# Minibinder design against a cyclophilin TM1367-like domain

The target is a cyclophilin TM1367-like domain-containing protein from Bacteroidota.

Target sequence: MMINIRFPRYRVEAELYDTPTGHALYDSLPITRNVIRWGDEIYFEVPVTSILEPGAKAEVQAGDLAYWPNMPAFCIFFGPTPVSRGAQPVAASPVNVVGRLKVLDLQQLKGIHEGENVTLERVS

Starting binder: LNLPDPETMTADELRDQIPFLQKALAAHNAFFERLGIPLQEADQDAQDAYKDGIRRSQARLAELQ

Predicted complex (target, then binder):
Amino acid sequence: MMINIRFPRYRVEAELYDTPTGHALYDSLPITRNVIRWGDEIYFEVPVTSILEPGAKAEVQAGDLAYWPNMPAFCIFFGPTPVSRGAQPVAASPVNVVGRLKVLDLQQLKGIHEGENVTLERVS
Amino acid sequence: LNLPDPETMTADELRDQIPFLQKALAAHNAFFERLGIPLQEADQDAQDAYKDGIRRSQARLAELQ
């Protein structure tokens, strides 16, 4: 399932995986929120109730999209977080990995600041 | 959360690991505090893993010195 992640000055395509949480997210689009930052993670609340699925984990990869049930949040990981030892992104607690960015542009993603607008939308 | 077993680490690795685990525990606590999520509702398993990792790493380093 293809989506756009749209910021004021940057847009990237992403894929949502064929999982229960991925479908619930896709069916809830569009979503518009304001970015929260945690190291090289962007996250924001989503109106999606889901549970942790088999394979939920905290240690993820740059370019991963995830669902964090505690907020609940949609998460975009693109580098280390404050709990990472090295370059690997690590969530504060287990997440469902629900998709991936089609392109990982670190320069663009690192330039997106806390409070900026973000829209998740279906690709037509 | 997959932390390495301190019994498989060298003294130099443990000297680096302990400060990292301490920083990670503090960052984890700060993350939930910022969001207003009570510590009872925070991921206690991760906090317990960091605390246990610190304790076991300190004990192992002492054995190797």
């Amino acid at each position: 399932m293809m989506i756009n992640i749209r910021f004021p000055r940057y847009r990237v395509e992403a894929e949502l995986y064929d999982t229960p949480t991925g479908h619930a997210l896709y069916d809830s689009l569009p979503i518009t929120r304001n970015v929260i930052r945690w190291g090289d993670e962007i996250y924001f609340e989503v109106p999606v109730t889901s549970i942790l699925e088999p394979g939920a984990k905290a240690e993820v990869q740059a370019g991963d999209l995830a669902y964090w049930p505690n907020m609940p949040a949609f998460c975009i990981f693109f580098g280390p977080t404050p709990v990472s030892r090295g370059a690997q992104p690590v969530a504060a607690s287990p997440v469902n990995v629900v998709g991936r960015l089609k392109v990982l542009d670190l320069q663009q993603l690192k330039g997106i600041h806390e409070g900026e607008n973000v829209t998740l939308e279906r690709v037509s | 959360l997959n932390l390495p077993d301190p019994e498989t680490m060298t003294a130099d690795e443990l000297r680096d690991q302990i400060p990292f685990l301490q920083k990670a525990l503090a960052a984890h606590n700060a993350f939930f505090e910022r969001l207003g999520i009570p510590l009872q509702e925070a991921d206690q398993d991760a906090q317990d893993a960091y605390k246990d990792g610190i304790r076991r790493s300190q004990a192992r380093l002492a054995e190797l010195q």

All structures and binding outcomes here are computed predictions, not measurements.

1. Against the target, the F20Y/A24I/F31Y form is predicted to perform far worse than the starting design, which remains the parent. All three positions lie on the binder's first helix. Phe20 rests on target Val83, Ser84 and Arg85, Ala24 meets target Val83, and Phe31 sits among target Trp38, Tyr43, Trp68 and Ala92. The mutant cannot be placed reliably. Added bulk or hydroxyls may crowd these sites, but no single substitution can be blamed.

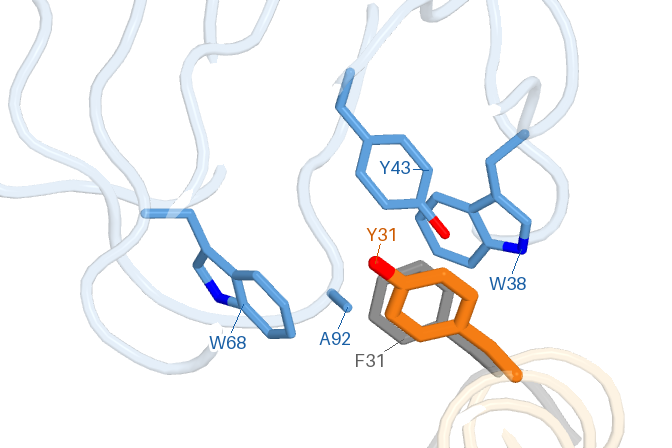
F31Y overlaid on the parent's pose, with the old side chain gray, the new one orange, and target Trp38, Tyr43, Trp68 and Ala92 blue. The close-ups each come from a single predicted structure, whose polar contacts are dashed; only those that persist from model to model count as bonds in the text.

2. With Q17R installed, the design is expected to prove a far inferior binder, and the parent stands. Gln17, on the binder's first helix, hydrogen-bonds to target Arg85, whereas the mutant has no dependable binding mode. Repulsion between two neighboring arginines is a likely cause.

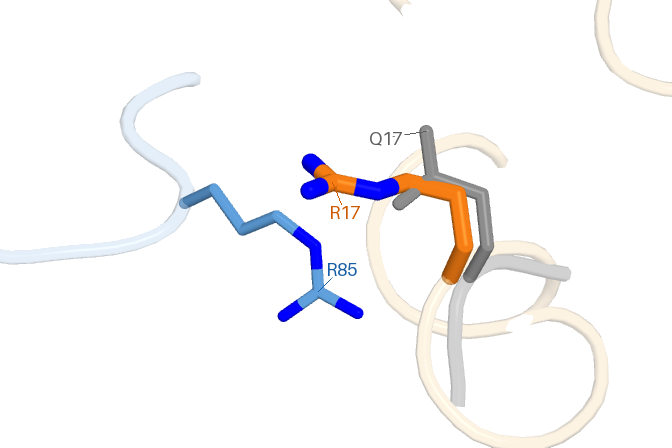
Q17R overlaid on the parent's pose, beside target Arg85.

3. In the Q17M variant, predicted recognition of the target is poorer than in the parent, so Gln17 stays. Methionine lies against target Arg85 but gives up the hydrogen bond. Contact from a flexible, nonpolar chain apparently does not repay that loss.

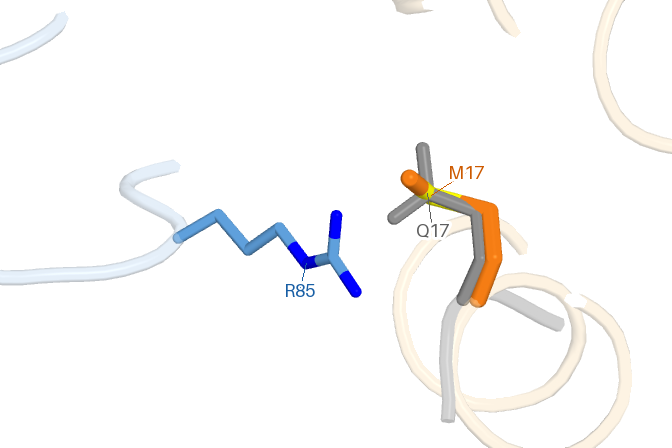
Q17M beside target Arg85.

4. F20E/H28N/R34K is expected to weaken the complex greatly and is dropped. On the parent's first helix, Phe20 covers target Val83 through Arg85, His28 touches target Ala92 and hydrogen-bonds to its backbone, and Arg34 bonds to the backbone of target Arg37 while pairing with target Glu114. The mutant's placement is uncertain. Trading a ring for a charge and shortening two polar side chains could each contribute.

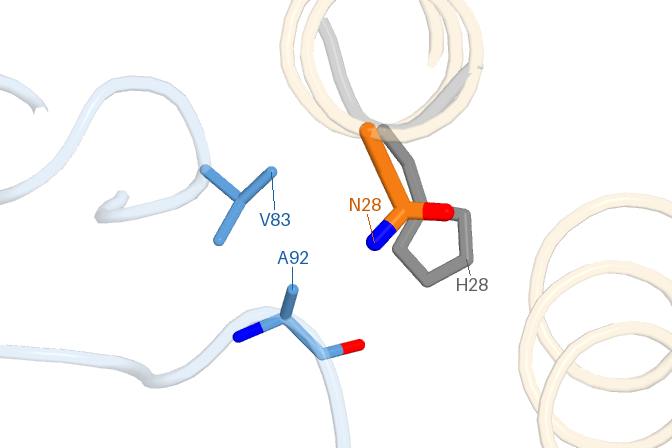
H28N overlaid on the parent's pose, near target Val83 and Ala92.

5. Once Q17E/P38E/Q47R is made, the modelled interaction is strengthened, and this mutant becomes the parent. Binder Glu17 turns the hydrogen bond to target Arg85 into a salt bridge. Glu38, in the binder's connecting loop, newly grazes target Asn70, while position 47 on the second helix still has no lasting contact. Binder Phe20, Phe32 and Asp43 lose their packing against target Val83, Ala92 and Ser93, respectively. The charge pair is a plausible source of the gain, though it is not tested alone.

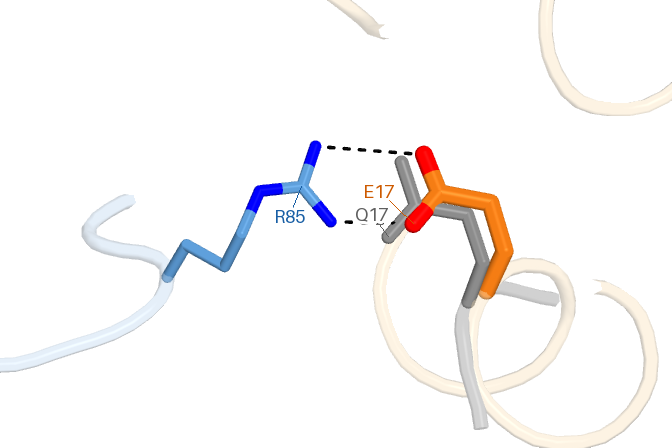
Q17E beside target Arg85.

6. With P4D/F32S/R34K, the modelled complex seems much more loosely bound, and the parent is kept. Near the binder's N-terminus, Asp4 loses proline's faint contact with target Arg85. On the first helix, Ser32 gives up phenylalanine's packing against target Trp68, while Lys34 preserves the salt bridge to target Glu114. The missing ring is the most obvious suspect, although the three effects are not separated.

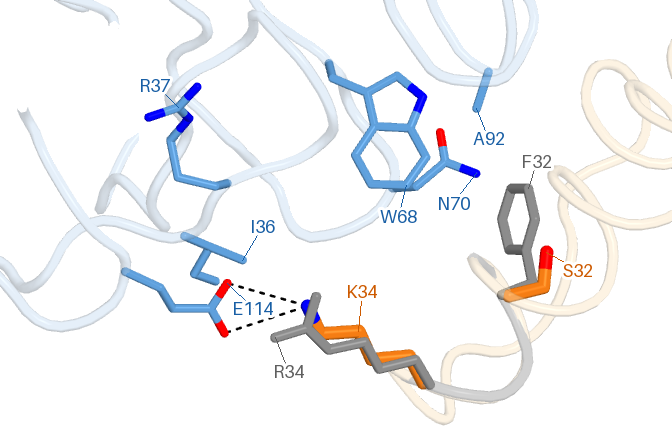
R34K and F32S with target Ile36, Arg37, Trp68, Asn70, Ala92 and Glu114.

7. Against the target, the P4Q/F31L/R34Y form is predicted to perform worse than the parent and is set aside. Binder Leu31 keeps target Trp38 but no longer reaches Tyr43, Trp68 or Ala92. Binder Tyr34 offers target Glu114 a hydrogen bond in place of a salt bridge, and Gln4 loses the light touch on target Arg85. Both a less filled aromatic pocket and the lost charge pair may matter.

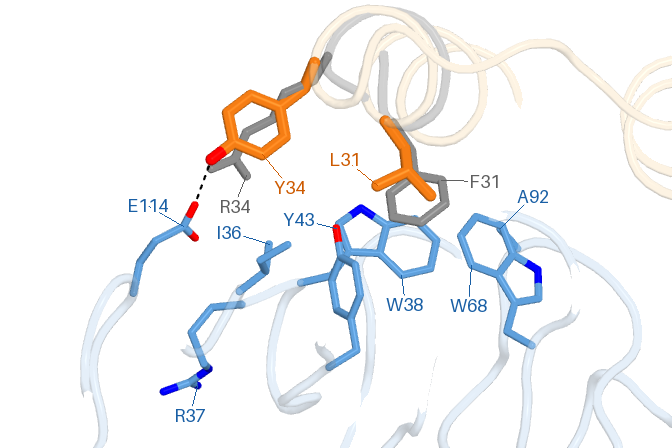
F31L and R34Y with target Ile36, Arg37, Trp38, Tyr43, Trp68, Ala92 and Glu114.

8. With F31I installed, the design is expected to be an inferior binder, so Phe31 stays. Like leucine, isoleucine touches target Trp38 and loses Tyr43, Trp68 and Ala92. This substitution stands alone, and it suggests that spanning the target's aromatic cluster takes the reach and flat face of a ring.

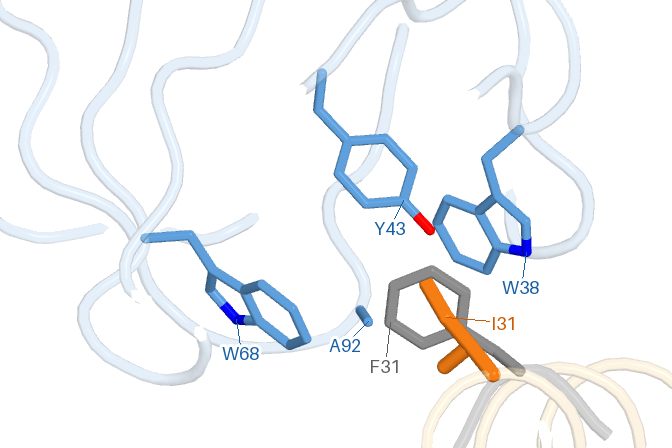
F31I among target Trp38, Tyr43, Trp68 and Ala92.

9. In the E17H/H28F/D43I variant, computed recognition is far poorer than in the parent, which is retained. The substituted residues all make polar contacts in the parent: Glu17 with target Arg85, His28 with the backbone of target Ala92, and Asp43, on the second helix, with target Asn70 and Ser93. No trustworthy arrangement emerges for the mutant, so it cannot show which change matters most.

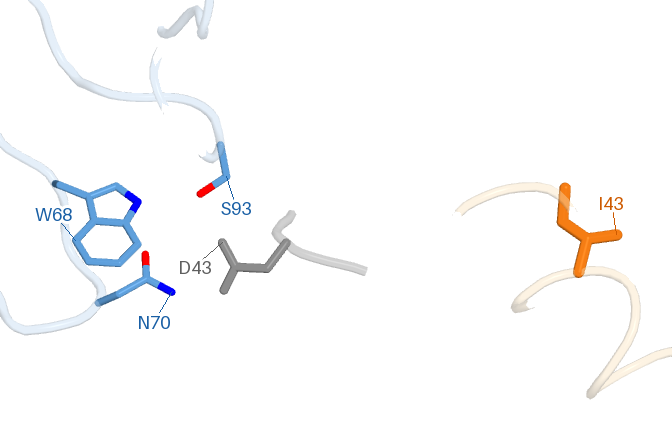
D43I overlaid on the parent's pose, near target Trp68, Asn70 and Ser93.

10. D43E is expected to leave the strength of the complex about unchanged and is not adopted. Binder Glu43 keeps the hydrogen bonds to target Asn70 and Ser93 and also leans on Ser93. Elsewhere, binder Phe32 regains target Ala92, while binder Gln40 loses its packing against Asn70. Either acid seems to suit this polar patch.

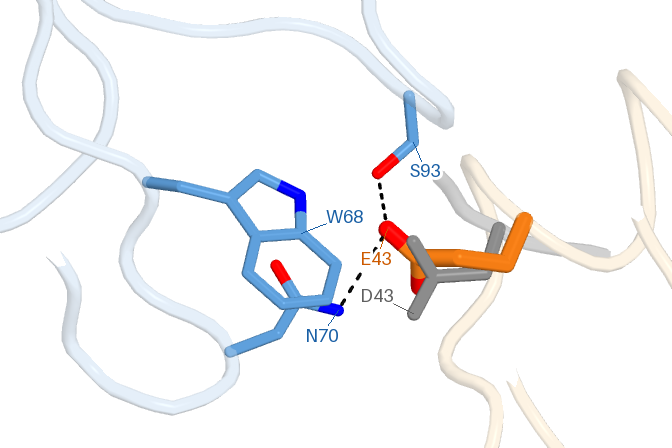
D43E near target Trp68, Asn70 and Ser93.

11. Once A24E/F31L/Y50W is made, the predicted interaction is severely undermined, and the parent stands. The binder sits differently on the target. Its residue 24 leaves target Val83 to lie against Trp68 and hydrogen-bond to Asn70, and its residue 31 leaves the aromatic cluster for target Glu45. On the second helix, Trp50 loses tyrosine's slight contact with target Val83. The new contacts probably reflect displacement from a site that no longer fits.

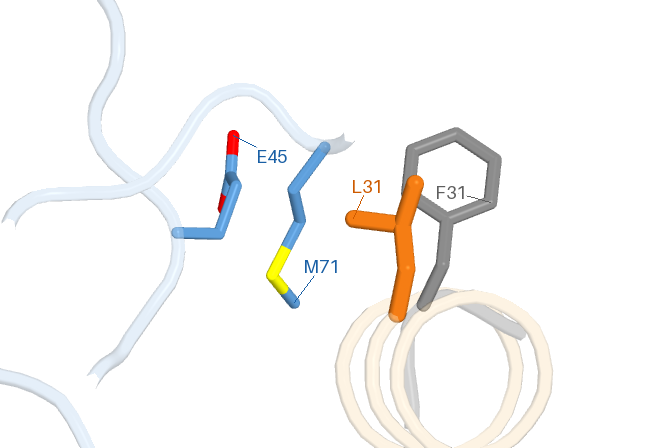
F31L near target Glu45 and Met71, with the parent overlaid on the mutant's pose.

12. With A24V, the computed complex seems more loosely bound, so Ala24 stays. Valine meets target Val83 just as alanine does, and binder Phe32 even gains contact with target Ala92. The contacts do not explain the decline, though a β-branched residue may fit this close approach, or the helix itself, less well.

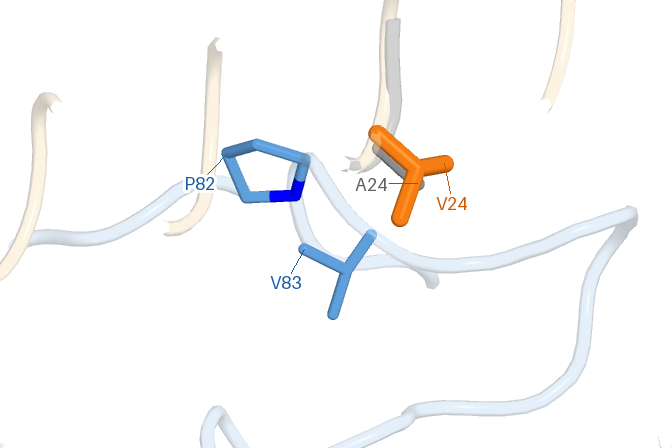
A24V beside target Pro82 and Val83.

13. Against the target, the Q40L form is predicted to perform on a par with the parent and is not carried forward. At this position in the binder's connecting loop, glutamine and leucine both rest against target Asn70, suggesting that the contact does not need an amide.

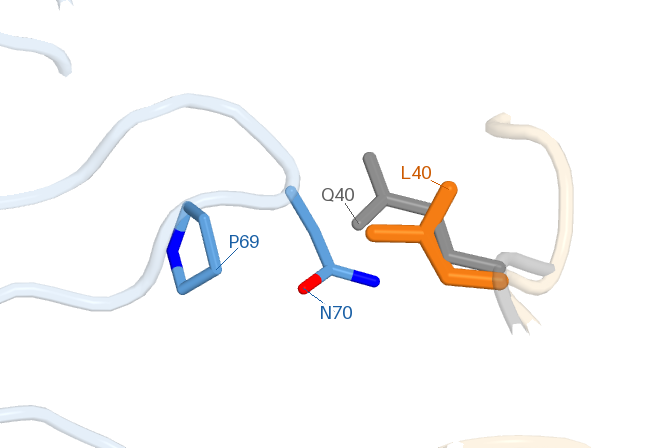
Q40L beside target Pro69 and Asn70.

14. With E17Y installed, the design is expected to prove a superior binder, and it becomes the parent. Tyr17 exchanges the salt bridge with target Arg85 for packing against that residue. Binder Asp43 regains packing with target Ser93, while binder Asn2 loses packing with target Glu59. An aromatic face can attract arginine's charge through a cation–π interaction, which may explain why tyrosine helps where methionine does not.

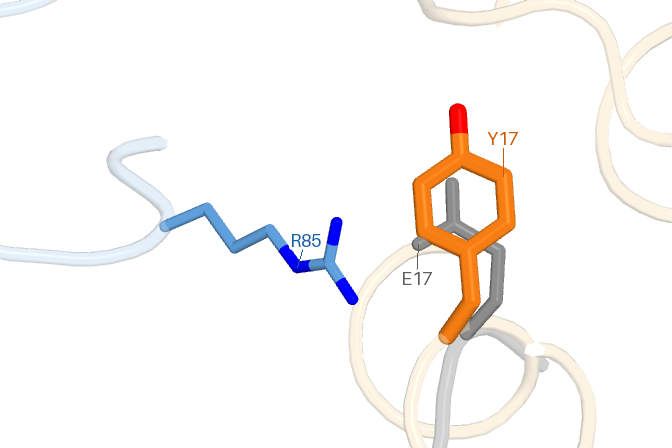
E17Y beside target Arg85.

15. In the I37V variant, predicted recognition is far poorer than in the parent, so Ile37 stays. This residue in the binder's connecting loop lies against target Trp68, and with valine the binder has no well-defined placement. The effect is large for the removal of one carbon, perhaps because the loop needs isoleucine's full reach to seat against the tryptophan.

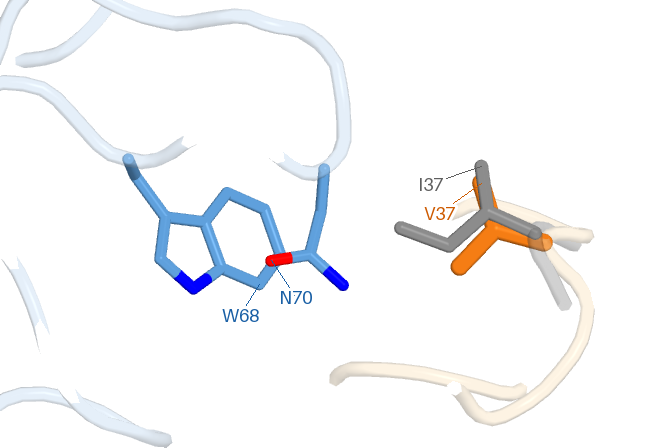
I37V overlaid on the parent's pose, near target Trp68 and Asn70.

16. H28F is expected to strengthen the complex, and this mutant becomes the parent. Binder Phe28 gives up histidine's hydrogen bond to the backbone of target Ala92 and presses against that residue instead. Nonpolar contact appears to be worth more here than the bond. H28F is also part of mutant 9, whose decline therefore probably stems from its other substitutions or their combined context.

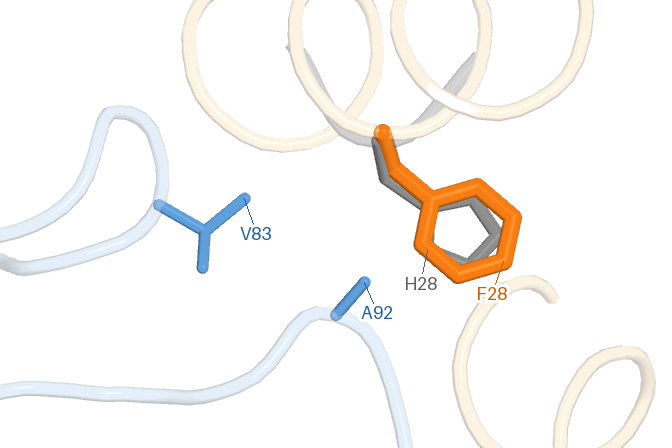
H28F near target Val83 and Ala92.

17. Once Y17I/F28L/A46G is made, the modelled interaction is greatly weakened, and the parent is kept. Binder Ile17 still meets target Arg85, and Leu28 touches target Val83 as well as Ala92, but Gly46 loses alanine's marginal contact with target Ala92 and Ser93. Binder Phe20 regains target Val83, while Asn2 loses its backbone hydrogen bond to target Glu59. With so much packing retained, the contacts explain little. Losing two rings may hurt, and glycine may loosen the second helix.

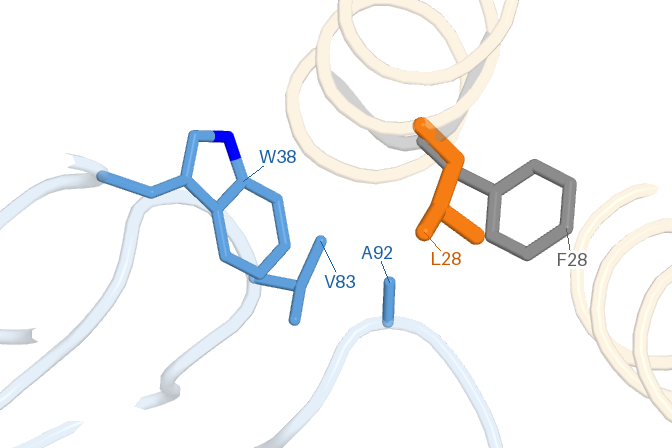
F28L near target Trp38, Val83 and Ala92.

18. With L35A, the predicted complex seems more loosely bound, so Leu35 stays. At the end of the binder's first helix, leucine reaches target Trp68, whereas alanine makes no persistent contact. As with F32S and I37V, trimming a side chain beside this tryptophan seems to remove useful hydrophobic cover.

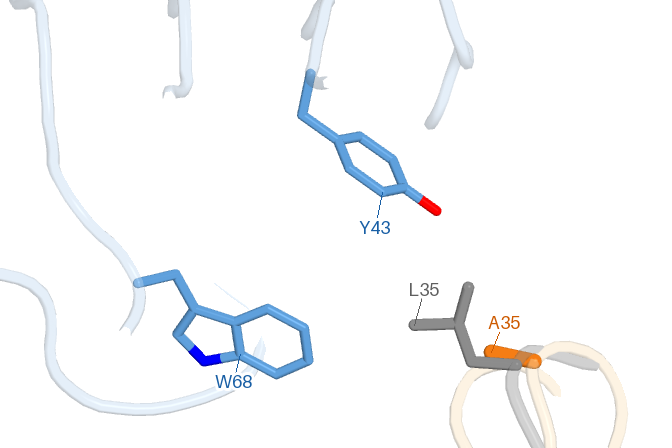
L35A near target Tyr43 and Trp68.

19. Against the target, the Y50L form is predicted to perform far worse than the parent and is dropped. Binder Tyr50 only brushes target Val83. Leucine loses that touch, while binder Ala46 settles against target Ser93. These small changes do not account for so large a decline, and tyrosine may instead help hold the binder's helices in position.

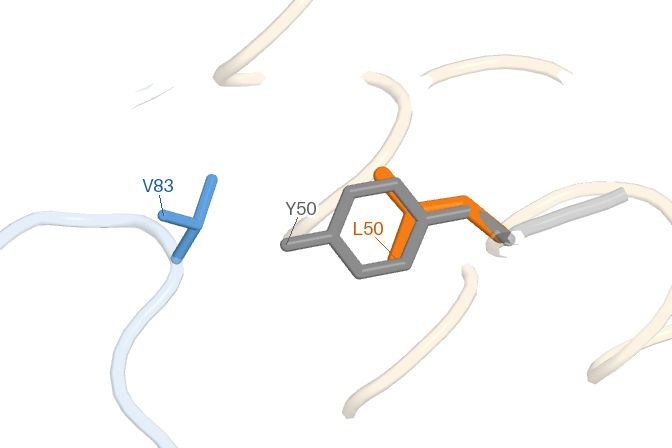
Y50L near target Val83.

The best design overall is mutant 16, which carries Q17Y/H28F/P38E/Q47R relative to the start. It is predicted to bind far better than the starting design, and its interface is modelled with confidence.

Final binder: LNLPDPETMTADELRDYIPFLQKALAAFNAFFERLGIELQEADQDARDAYKDGIRRSQARLAELQ

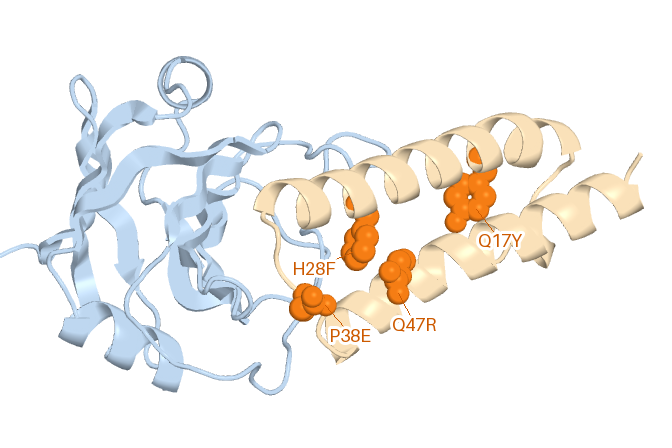
The final complex, with the target pale blue, the binder pale orange and the side chains that differ from the start as orange spheres.

The predictions favor a binder whose first helix presents a largely aromatic, nonpolar face. Phe31 spans target Trp38, Tyr43, Trp68 and Ala92, while binder Phe32, Leu35 and the loop residue Ile37 surround Trp68. Phenylalanine is preferred to histidine at binder position 28, against target Ala92. Opposite target Arg85, position 17 does best with tyrosine, and glutamate is a plausible second choice. Binder Phe20 lies on target Ser84 and Arg85, though it is never varied alone, and the small Ala24 and Ala27 meet target Val83 and Pro82.

Around this core, the models accept either aspartate or glutamate at binder position 43 for hydrogen bonds to target Asn70 and Ser93, and either glutamine or leucine at position 40. The separate value of binder Glu38 and Arg47 is unknown. The predictions argue against arginine or methionine at 17, extra bulk at 24, an aliphatic residue at 31, and smaller side chains around target Trp68. They also favor keeping binder Tyr50, despite how little of the target it touches.